Target, Secreted in xylem 14 from Hypocreomycetidae: MNLESLLLLLVPMGVLSQRILGCRMSNGALNPSPNICRAAGGTFKTVNSKPGCCTNGRDGPAVTESRFANGCIDNGGHIGAGEVLASSC

Starting minibinder, 93 residues: QSKAAQIQIAFNALVESISNPNGPGGQIIAEYRKNKDKMSKNERRAFLMLQFAELLSKMIDPKDFTKDDLKAVAELLKKKGATKEYNDLKEVV

In silico complex, binder last:
């Protein structure tokens, strides 16, 4: 058993809060358009020059994430449907 | 030492985390269940893909992570009785 498996078991991960997601495209670039984020109800934000979406929609961070991830997939995003750019807005 | 062994170790840890309501997999399922009525079917699938891909990326090099790994997560959910989550996630392909 290696340390990487233990880290998964020890890190508390299921508590969702507002955070900034990017839409990583299959070509490796982040989607630069605010349209996916706006449709999700989030706030478009730049983090270290990277286009991102604060998951502050009215229905809460889980619903905002789901809408952002779905829009990301619909627009050719990577299989993970998004990428964490910052752990808080 | 191999990528296959790393993936197997990650899936074993994922099994434990899904079976534990306080583990990361169990908390993804709990958050999904709290919010699924506000989500479309496609949004439910996207939520599960995002959350489990993020969880797997902490153990598996993202270059080695594929849609087949999400399919394997779906089959694991089925085996552990999370059938609604399985039905949503299996449509990733």
């Amino acid at each position: 058993m290696n340390l990487e498996s233990l880290l998964l078991l020890l890190v508390p991960m299921g508590v969702l809060s507002q955070r900034i997601l990017g839409c990583r495209m299959s070509n490796g670039a982040l989607n630069p358009s605010p349209n996916i984020c706006r449709a999700a109800g989030g706030t478009f934000k730049t983090v270290n020059s990277k286009p991102g979406c604060c998951t502050n929609g009215r229905d809460g961070p889980a619903v905002t994430e789901s809408r952002f991830a779905n829009g990301c997939i619909d627009n050719g995003g990577h299989i993970g449907a998004g990428e964490v750019l910052a752990s808080s807005c | 030492q191999s990528k296959a062994a790393q993936i197997q170790i990650a899936f074993n840890a994922l099994v434990e985390s899904i079976s534990n309501p306080n583990g990361p997999g169990g908390q993804i399922i709990a958050e999904y269940r709290k919010n699924k009525d506000k989500m479309s079917k496609n949004e439910r699938r996207a939520f599960l893909m995002l959350q489990f891909a993020e969880l797997l990326s902490k153990m598996i090099d993202p270059k080695d992570f594929t849609k087949d790994d999400l399919k394997a997560v779906a089959e694991l959910l089925k085996k552990k009785g999370a059938t609604k989550e399985y039905n949503d996630l299996k449509e990733v392909v």

The site centres on the target helix carrying A62, V63, E65, S66, R67, A69, N70 and I73, flanked by loop residues including G14, L16, R19, D59 and I79. The binder meets it mainly with helices 2 and 3. All structures and outcomes here are model predictions, and none comes from experiment. Each step applies mutations to the parent sequence, the best binder so far, and is compared with it.

Step 1, K38R+E43K, ranks far worse. In the parent sequence, K38 on helix 2 touches target D59 and V63 and makes a backbone hydrogen bond with R67. Binder E43 on helix 3 lies against target S66 and N70 and forms a salt bridge with R67. The variant cannot be placed reliably. Charge repulsion between K43 and target R67 may contribute.

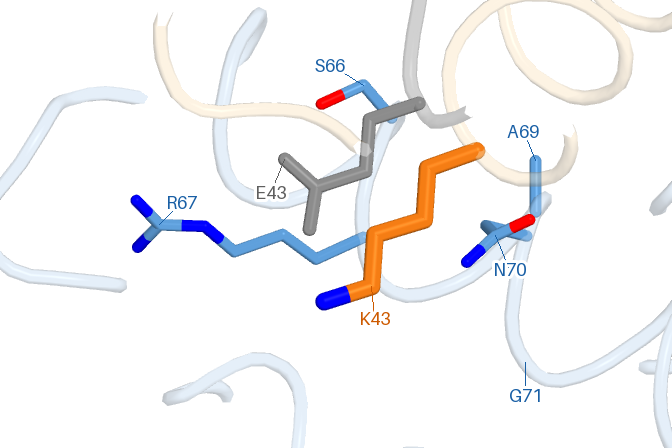
E43K overlaid on the parent pose near target S66, R67 and N70, with the old side chain gray, the new one orange and target residues blue. In every panel, a dashed line is a polar contact in that particular model; the description keeps to bonds found in a majority of the models.

Step 2, L14E+Q27R, is predicted to be neutral and is not kept. Position 14 on helix 1 has no stable target contact either way. On helix 2, R27 loses the contact Q27 makes with target G14, which suggests that contact is dispensable.

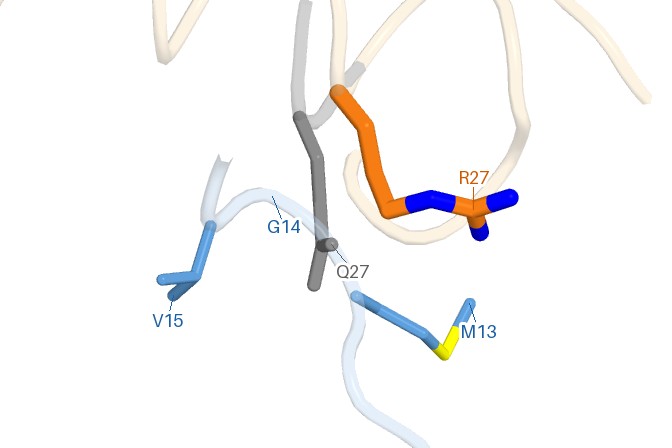
Q27R beside target M13, G14 and V15.

Step 3, M39T+E43H, scores far below the parent sequence. Threonine shortens the binder loop residue that touches target S66, and histidine removes the negative charge facing target R67. No dependable pose emerges, and either mutation could be responsible.

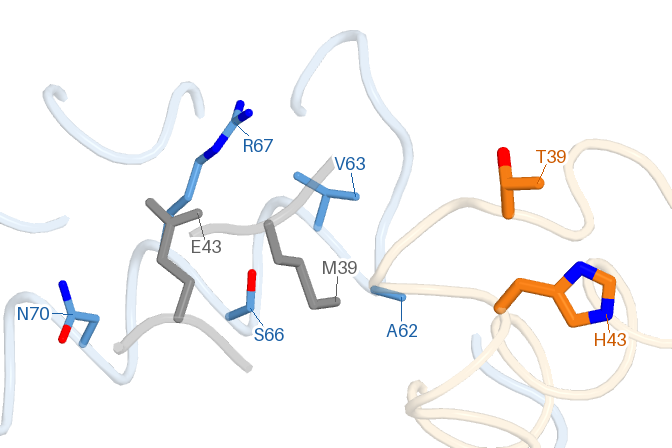
M39T+E43H overlaid on the parent pose near target S66, R67 and N70.

Step 4, E43Y+L50Y, ranks much lower. L50 on helix 3 normally rests against target E65 and A69, so both tyrosines add bulk facing the target helix. Crowding and the lost acid are possible causes, but the pose is too uncertain to tell.

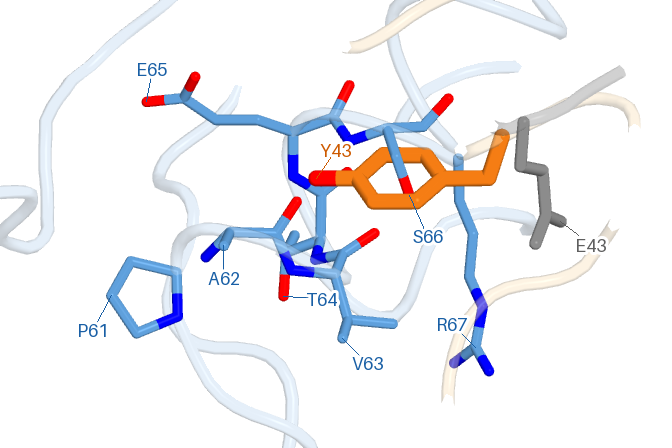
E43Y overlaid on the parent pose near target V63, S66 and R67.

Step 5, E43L+M49F, is predicted to be strongly deleterious. Leucine cannot pair with target R67, and a rigid ring replaces the flexible helix 3 methionine lying against target I73 and I79. The complex has no reliable arrangement from which to read new contacts.

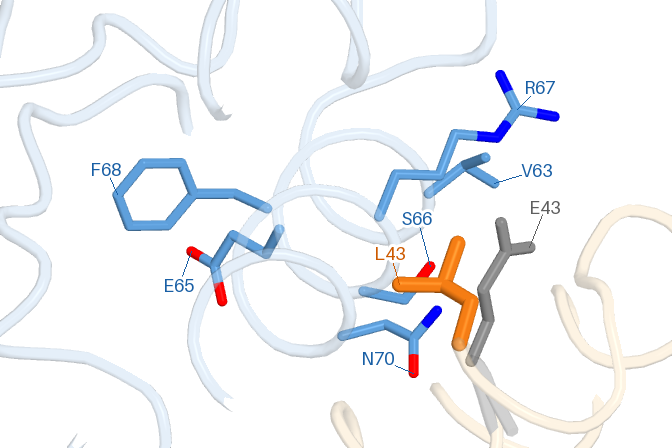
E43L overlaid on the parent pose near target S66, R67 and N70.

Step 6, K38L+E43I, ranks worse. In a shifted pose, L38 keeps target D59 and the backbone hydrogen bond with R67 but loses V63. I43 still touches target S66, R67 and N70, without the salt bridge. Nonpolar contact may be a poor substitute for glutamate, although K38L could share the cost.

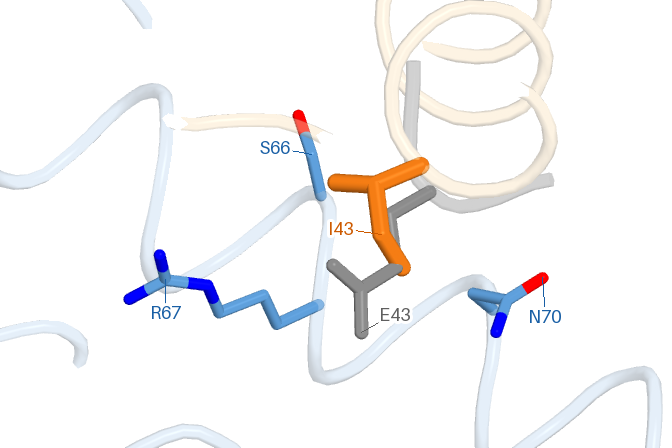
E43I with target S66, R67 and N70.

Step 7, E43Y+M49Y, scores far below the parent sequence. Large rings replace both the acid facing target R67 and the methionine facing target I73 and I79. As in step 4, which shares E43Y, the binder's placement is uncertain.

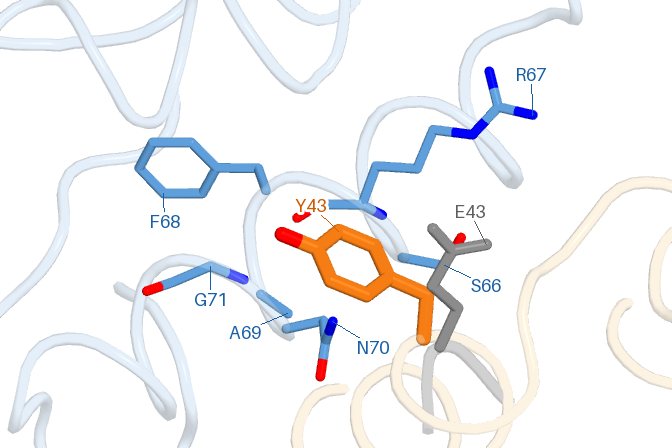
E43Y overlaid on the parent pose near target S66, R67, A69 and N70.

Step 8, E16V+Q27A, ranks about level, leaving the parent sequence unchanged. Position 16 on helix 1 makes no lasting target contact, and A27 touches target M13 instead of G14. Position 27 seems tolerant of both large and small side chains.

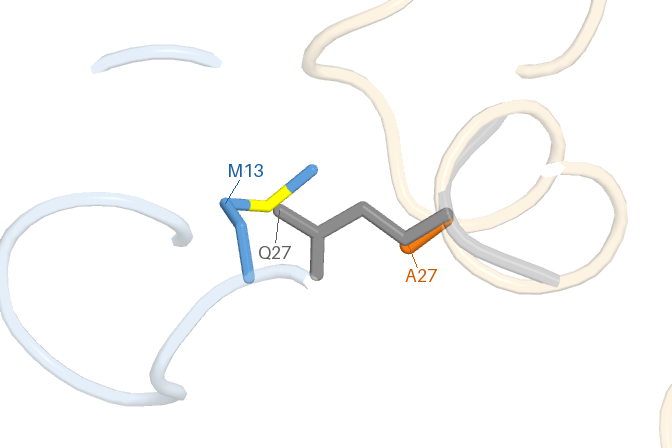
Q27A near target M13, with the parent overlaid on the new pose.

Step 9, I9S+E43Y, ranks far lower. I9 on helix 1 has no stable target contact to lose, yet the variant lacks a trustworthy pose. E43Y, now seen with three different partners, is the likely cause, though an effect of I9S on the fold cannot be excluded.

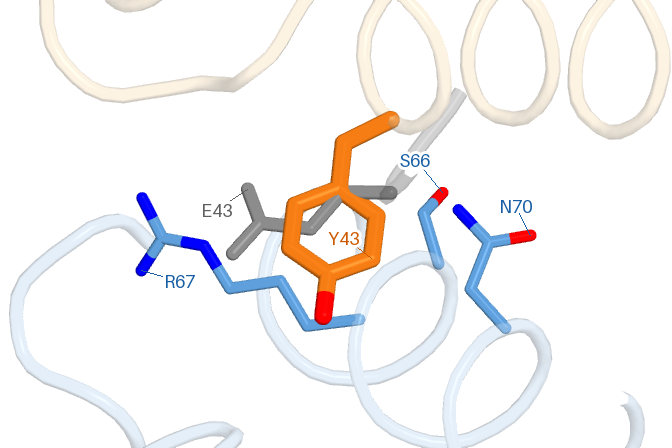
E43Y with target S66, R67 and N70.

Step 10, P24R+E54R, ranks far better and becomes the parent sequence. P24 on helix 2 only grazes target V11, whereas R24 lies against V11 and M13 and hydrogen bonds to the L8 backbone. On helix 3, R54 touches target V84 but replaces a salt bridge to target R19 with like charges close together. The pose shifts, and binder Q51 gains a hydrogen bond to R19. Position 24 is the more plausible source of the gain, through longer reach or removal of a helix proline, but it is not tested alone.

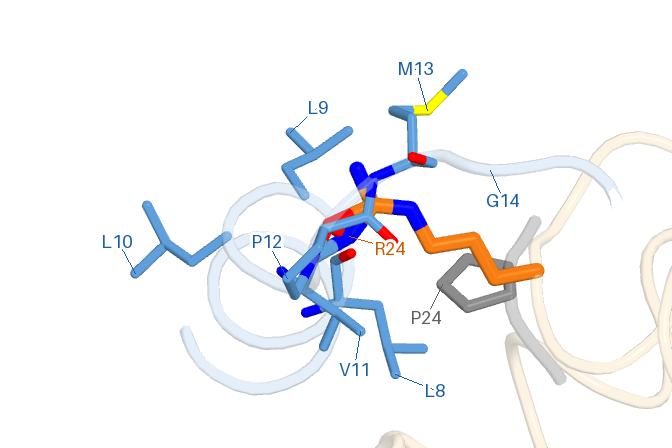
P24R with target L8, V11 and M13.

Step 11, M49W+M59V, is predicted to be neutral and is not carried forward. W49 keeps the contact with target I79, and V59, also on helix 3, picks up target L6. A large ring can therefore fit at position 49 in this background.

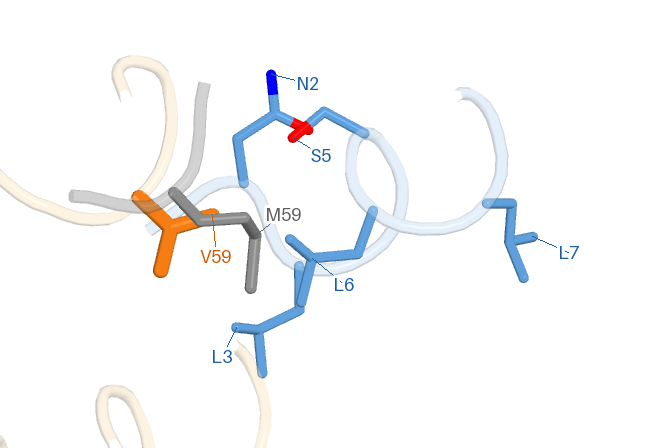
M59V near target S5, L6 and L7.

Step 12, N12R+E43Q, ranks far worse. The binder adopts a different pose, where R12 on helix 1 brushes target M13 and S66 and Q43 has no stable contact. Glutamine is close to glutamate in size, so charge may matter, even though E43 in this parent touches target S66, R67 and N70 without a salt bridge.

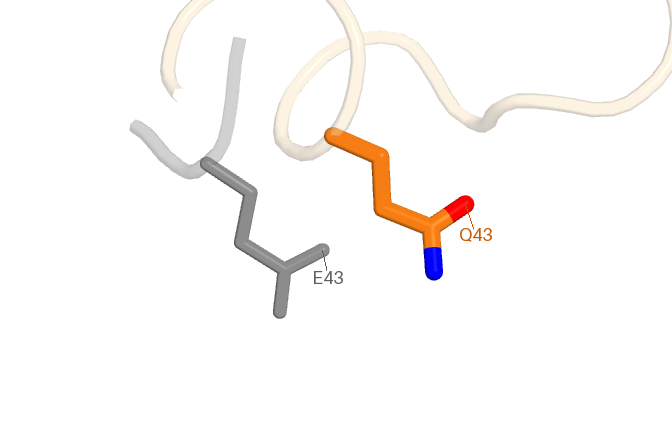
E43Q with the parent overlaid on the new pose and no target residue close enough to draw.

Step 13, N12Q+E43D, scores below the parent sequence. Q12 makes no steady contact. D43 touches target R67 and hydrogen bonds to N70 but no longer reaches S66, and binder Q51 loses its bond to target R19. With the charge preserved, glutamate's length appears to matter too.

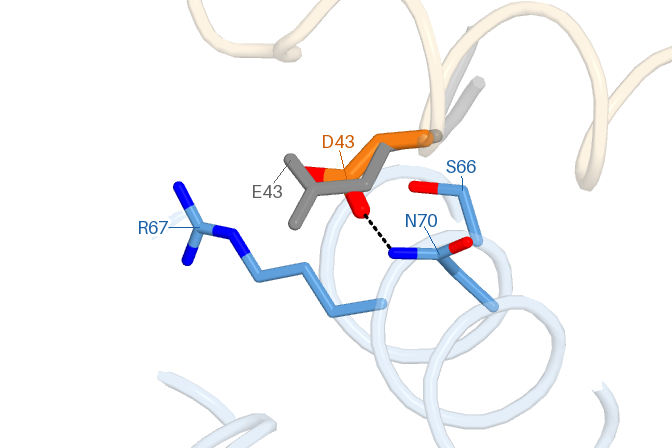
E43D with target S66, R67 and N70.

Step 14, R24P+E43S, is predicted to be strongly deleterious. Restoring proline removes the side chain that reaches target L8, V11 and M13, and serine is probably too short to span S66, R67 and N70. No reliable pose remains to help separate these effects.

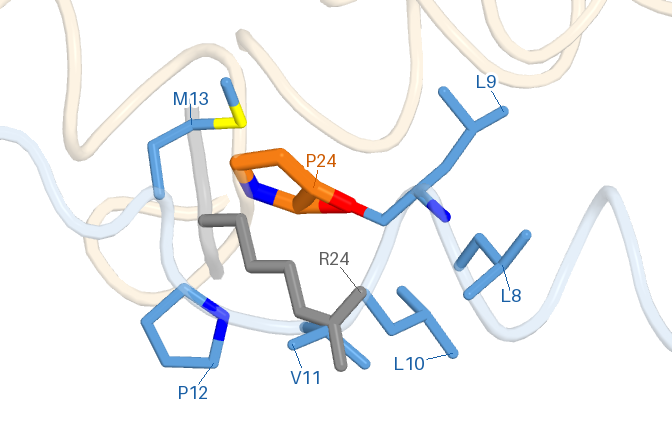
R24P near target L8, V11 and M13.

Step 15, E31Y+N42Q, ranks much lower. Y31 on helix 2 keeps target L16 and A62 and adds V15, while position 42 on helix 3 only skims target N70 either way. The pose shifts, separating R24 from target L8 and M13, and binder N35 from target V63. The bulky ring may displace these contacts.

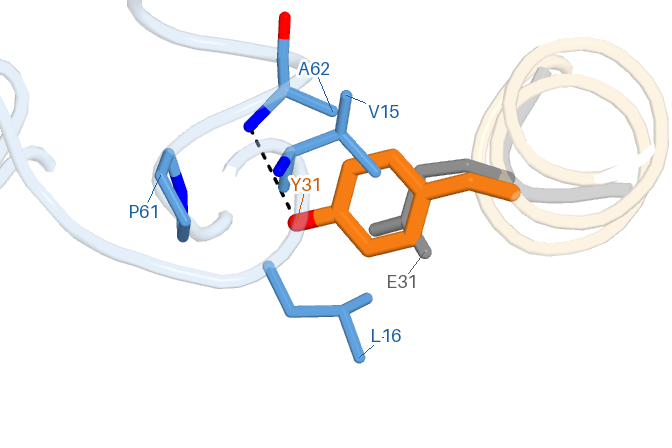
E31Y with target V15, L16, P61 and A62.

Step 16, E31I+R54E, scores above the parent sequence and replaces it. I31 gives up target A62 but keeps L16, a natural partner for a nonpolar side chain. E54 restores the salt bridge with target R19. Either change could outweigh the losses in the shifted pose, which include the hydrogen bond from R24 to target L8 and the contact of M49 with target I79.

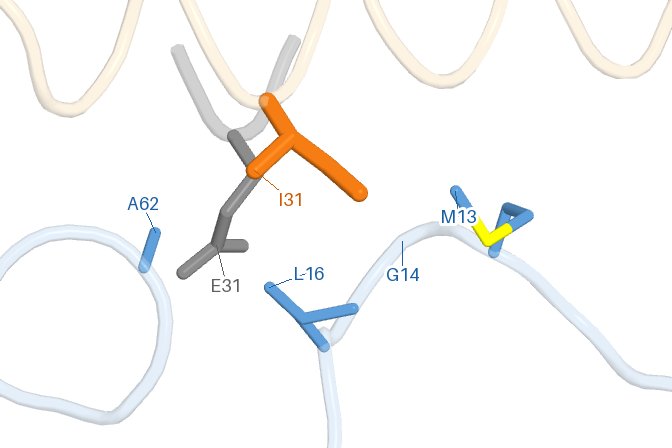
E31I with target M13, G14, L16 and A62.

Step 17, R24L+F47H, ranks far worse. F47 on helix 3 spans target L16, A62 and S66, and the smaller, more polar histidine loses L16 as the pose shifts. L24 touches target L10, where R24 grazes L8 and V11. Weaker hydrophobic packing at position 47 is a plausible cause, though R24L may contribute.

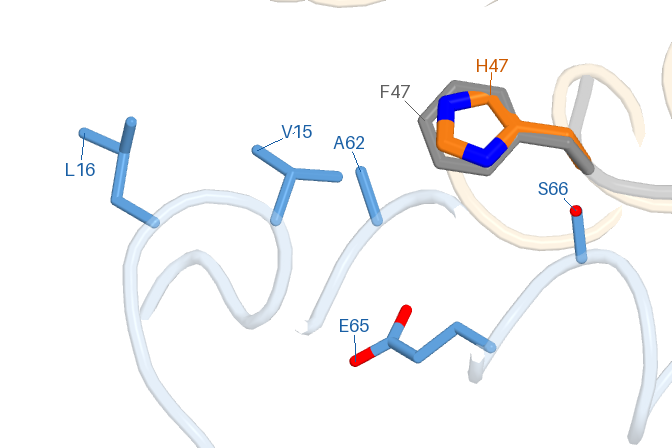
F47H with target L16, A62 and S66.

Step 18, A46L+L50F, is predicted to be deleterious. Both helix 3 side chains grow and the pose shifts. L46 keeps target N70 but trades A69 for I73, while F50 keeps target I79 and loses E65. There may be little spare room against the target helix.

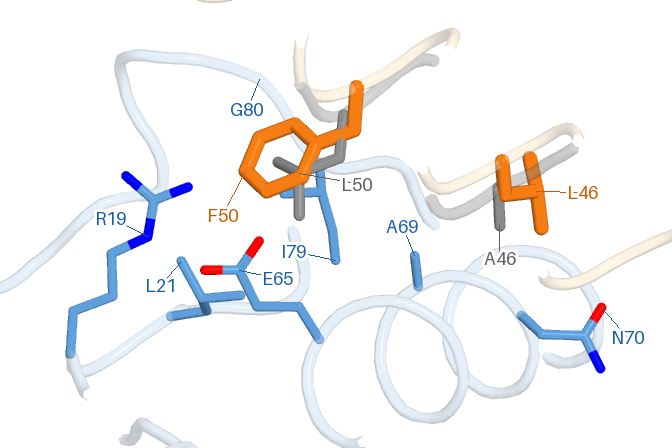
A46L+L50F near target E65, A69, N70 and I79.

Step 19, R24F+K58Q, ranks about the same and is not kept. F24 rests against target L8 and L9, while Q58 on helix 3 loses a faint contact with target E4. Arginine itself thus seems unnecessary at position 24.

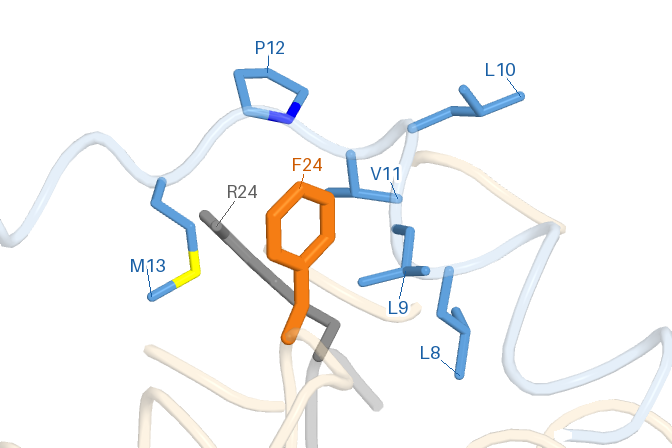
R24F near target L8, L9 and V11.

The best design overall comes from step 16. It carries P24R+E31I, has position 54 back at glutamate, and ranks far above the start with a confidently predicted interface: QSKAAQIQIAFNALVESISNPNGRGGQIIAIYRKNKDKMSKNERRAFLMLQFAELLSKMIDPKDFTKDDLKAVAELLKKKGATKEYNDLKEVV

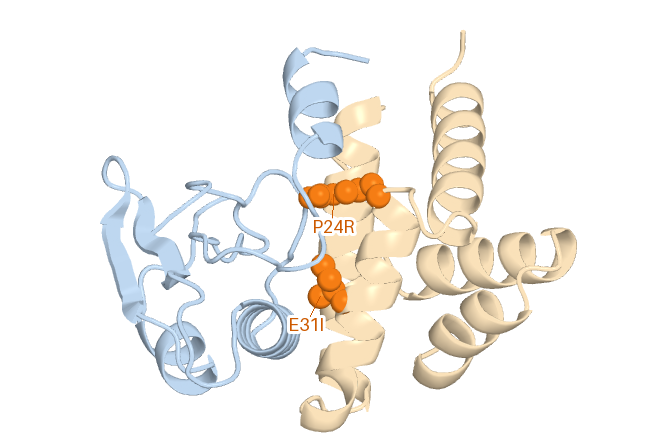
The final complex, with the target pale blue, the binder pale orange and the side chains that differ from the start as orange spheres.

The predictions favor glutamate at binder position 43, against target S66, R67 and N70. Every variant replacing it ranks lower, although each carries a second mutation. They also favor nonpolar side chains against target L16, with phenylalanine at 47 and isoleucine at 31, and modest ones at 46 and 50, alanine and leucine. Position 24 appears to suit a large residue in place of proline, with arginine and phenylalanine faring similarly near target L8.

Around these positions, binder N35, K38 and M39 cover target A62 and V63. In the best design, binder Q51 and D64 hydrogen bond to target E65 and H78 respectively, and binder E54 pairs with target R19, though step 10 ranks well without that pair. Positions 27 and 49 look tolerant. The predictions argue against altering charge or length at 43 and, on thinner evidence from paired mutations, against tyrosine at 31, histidine at 47, and enlarging 46 and 50 together.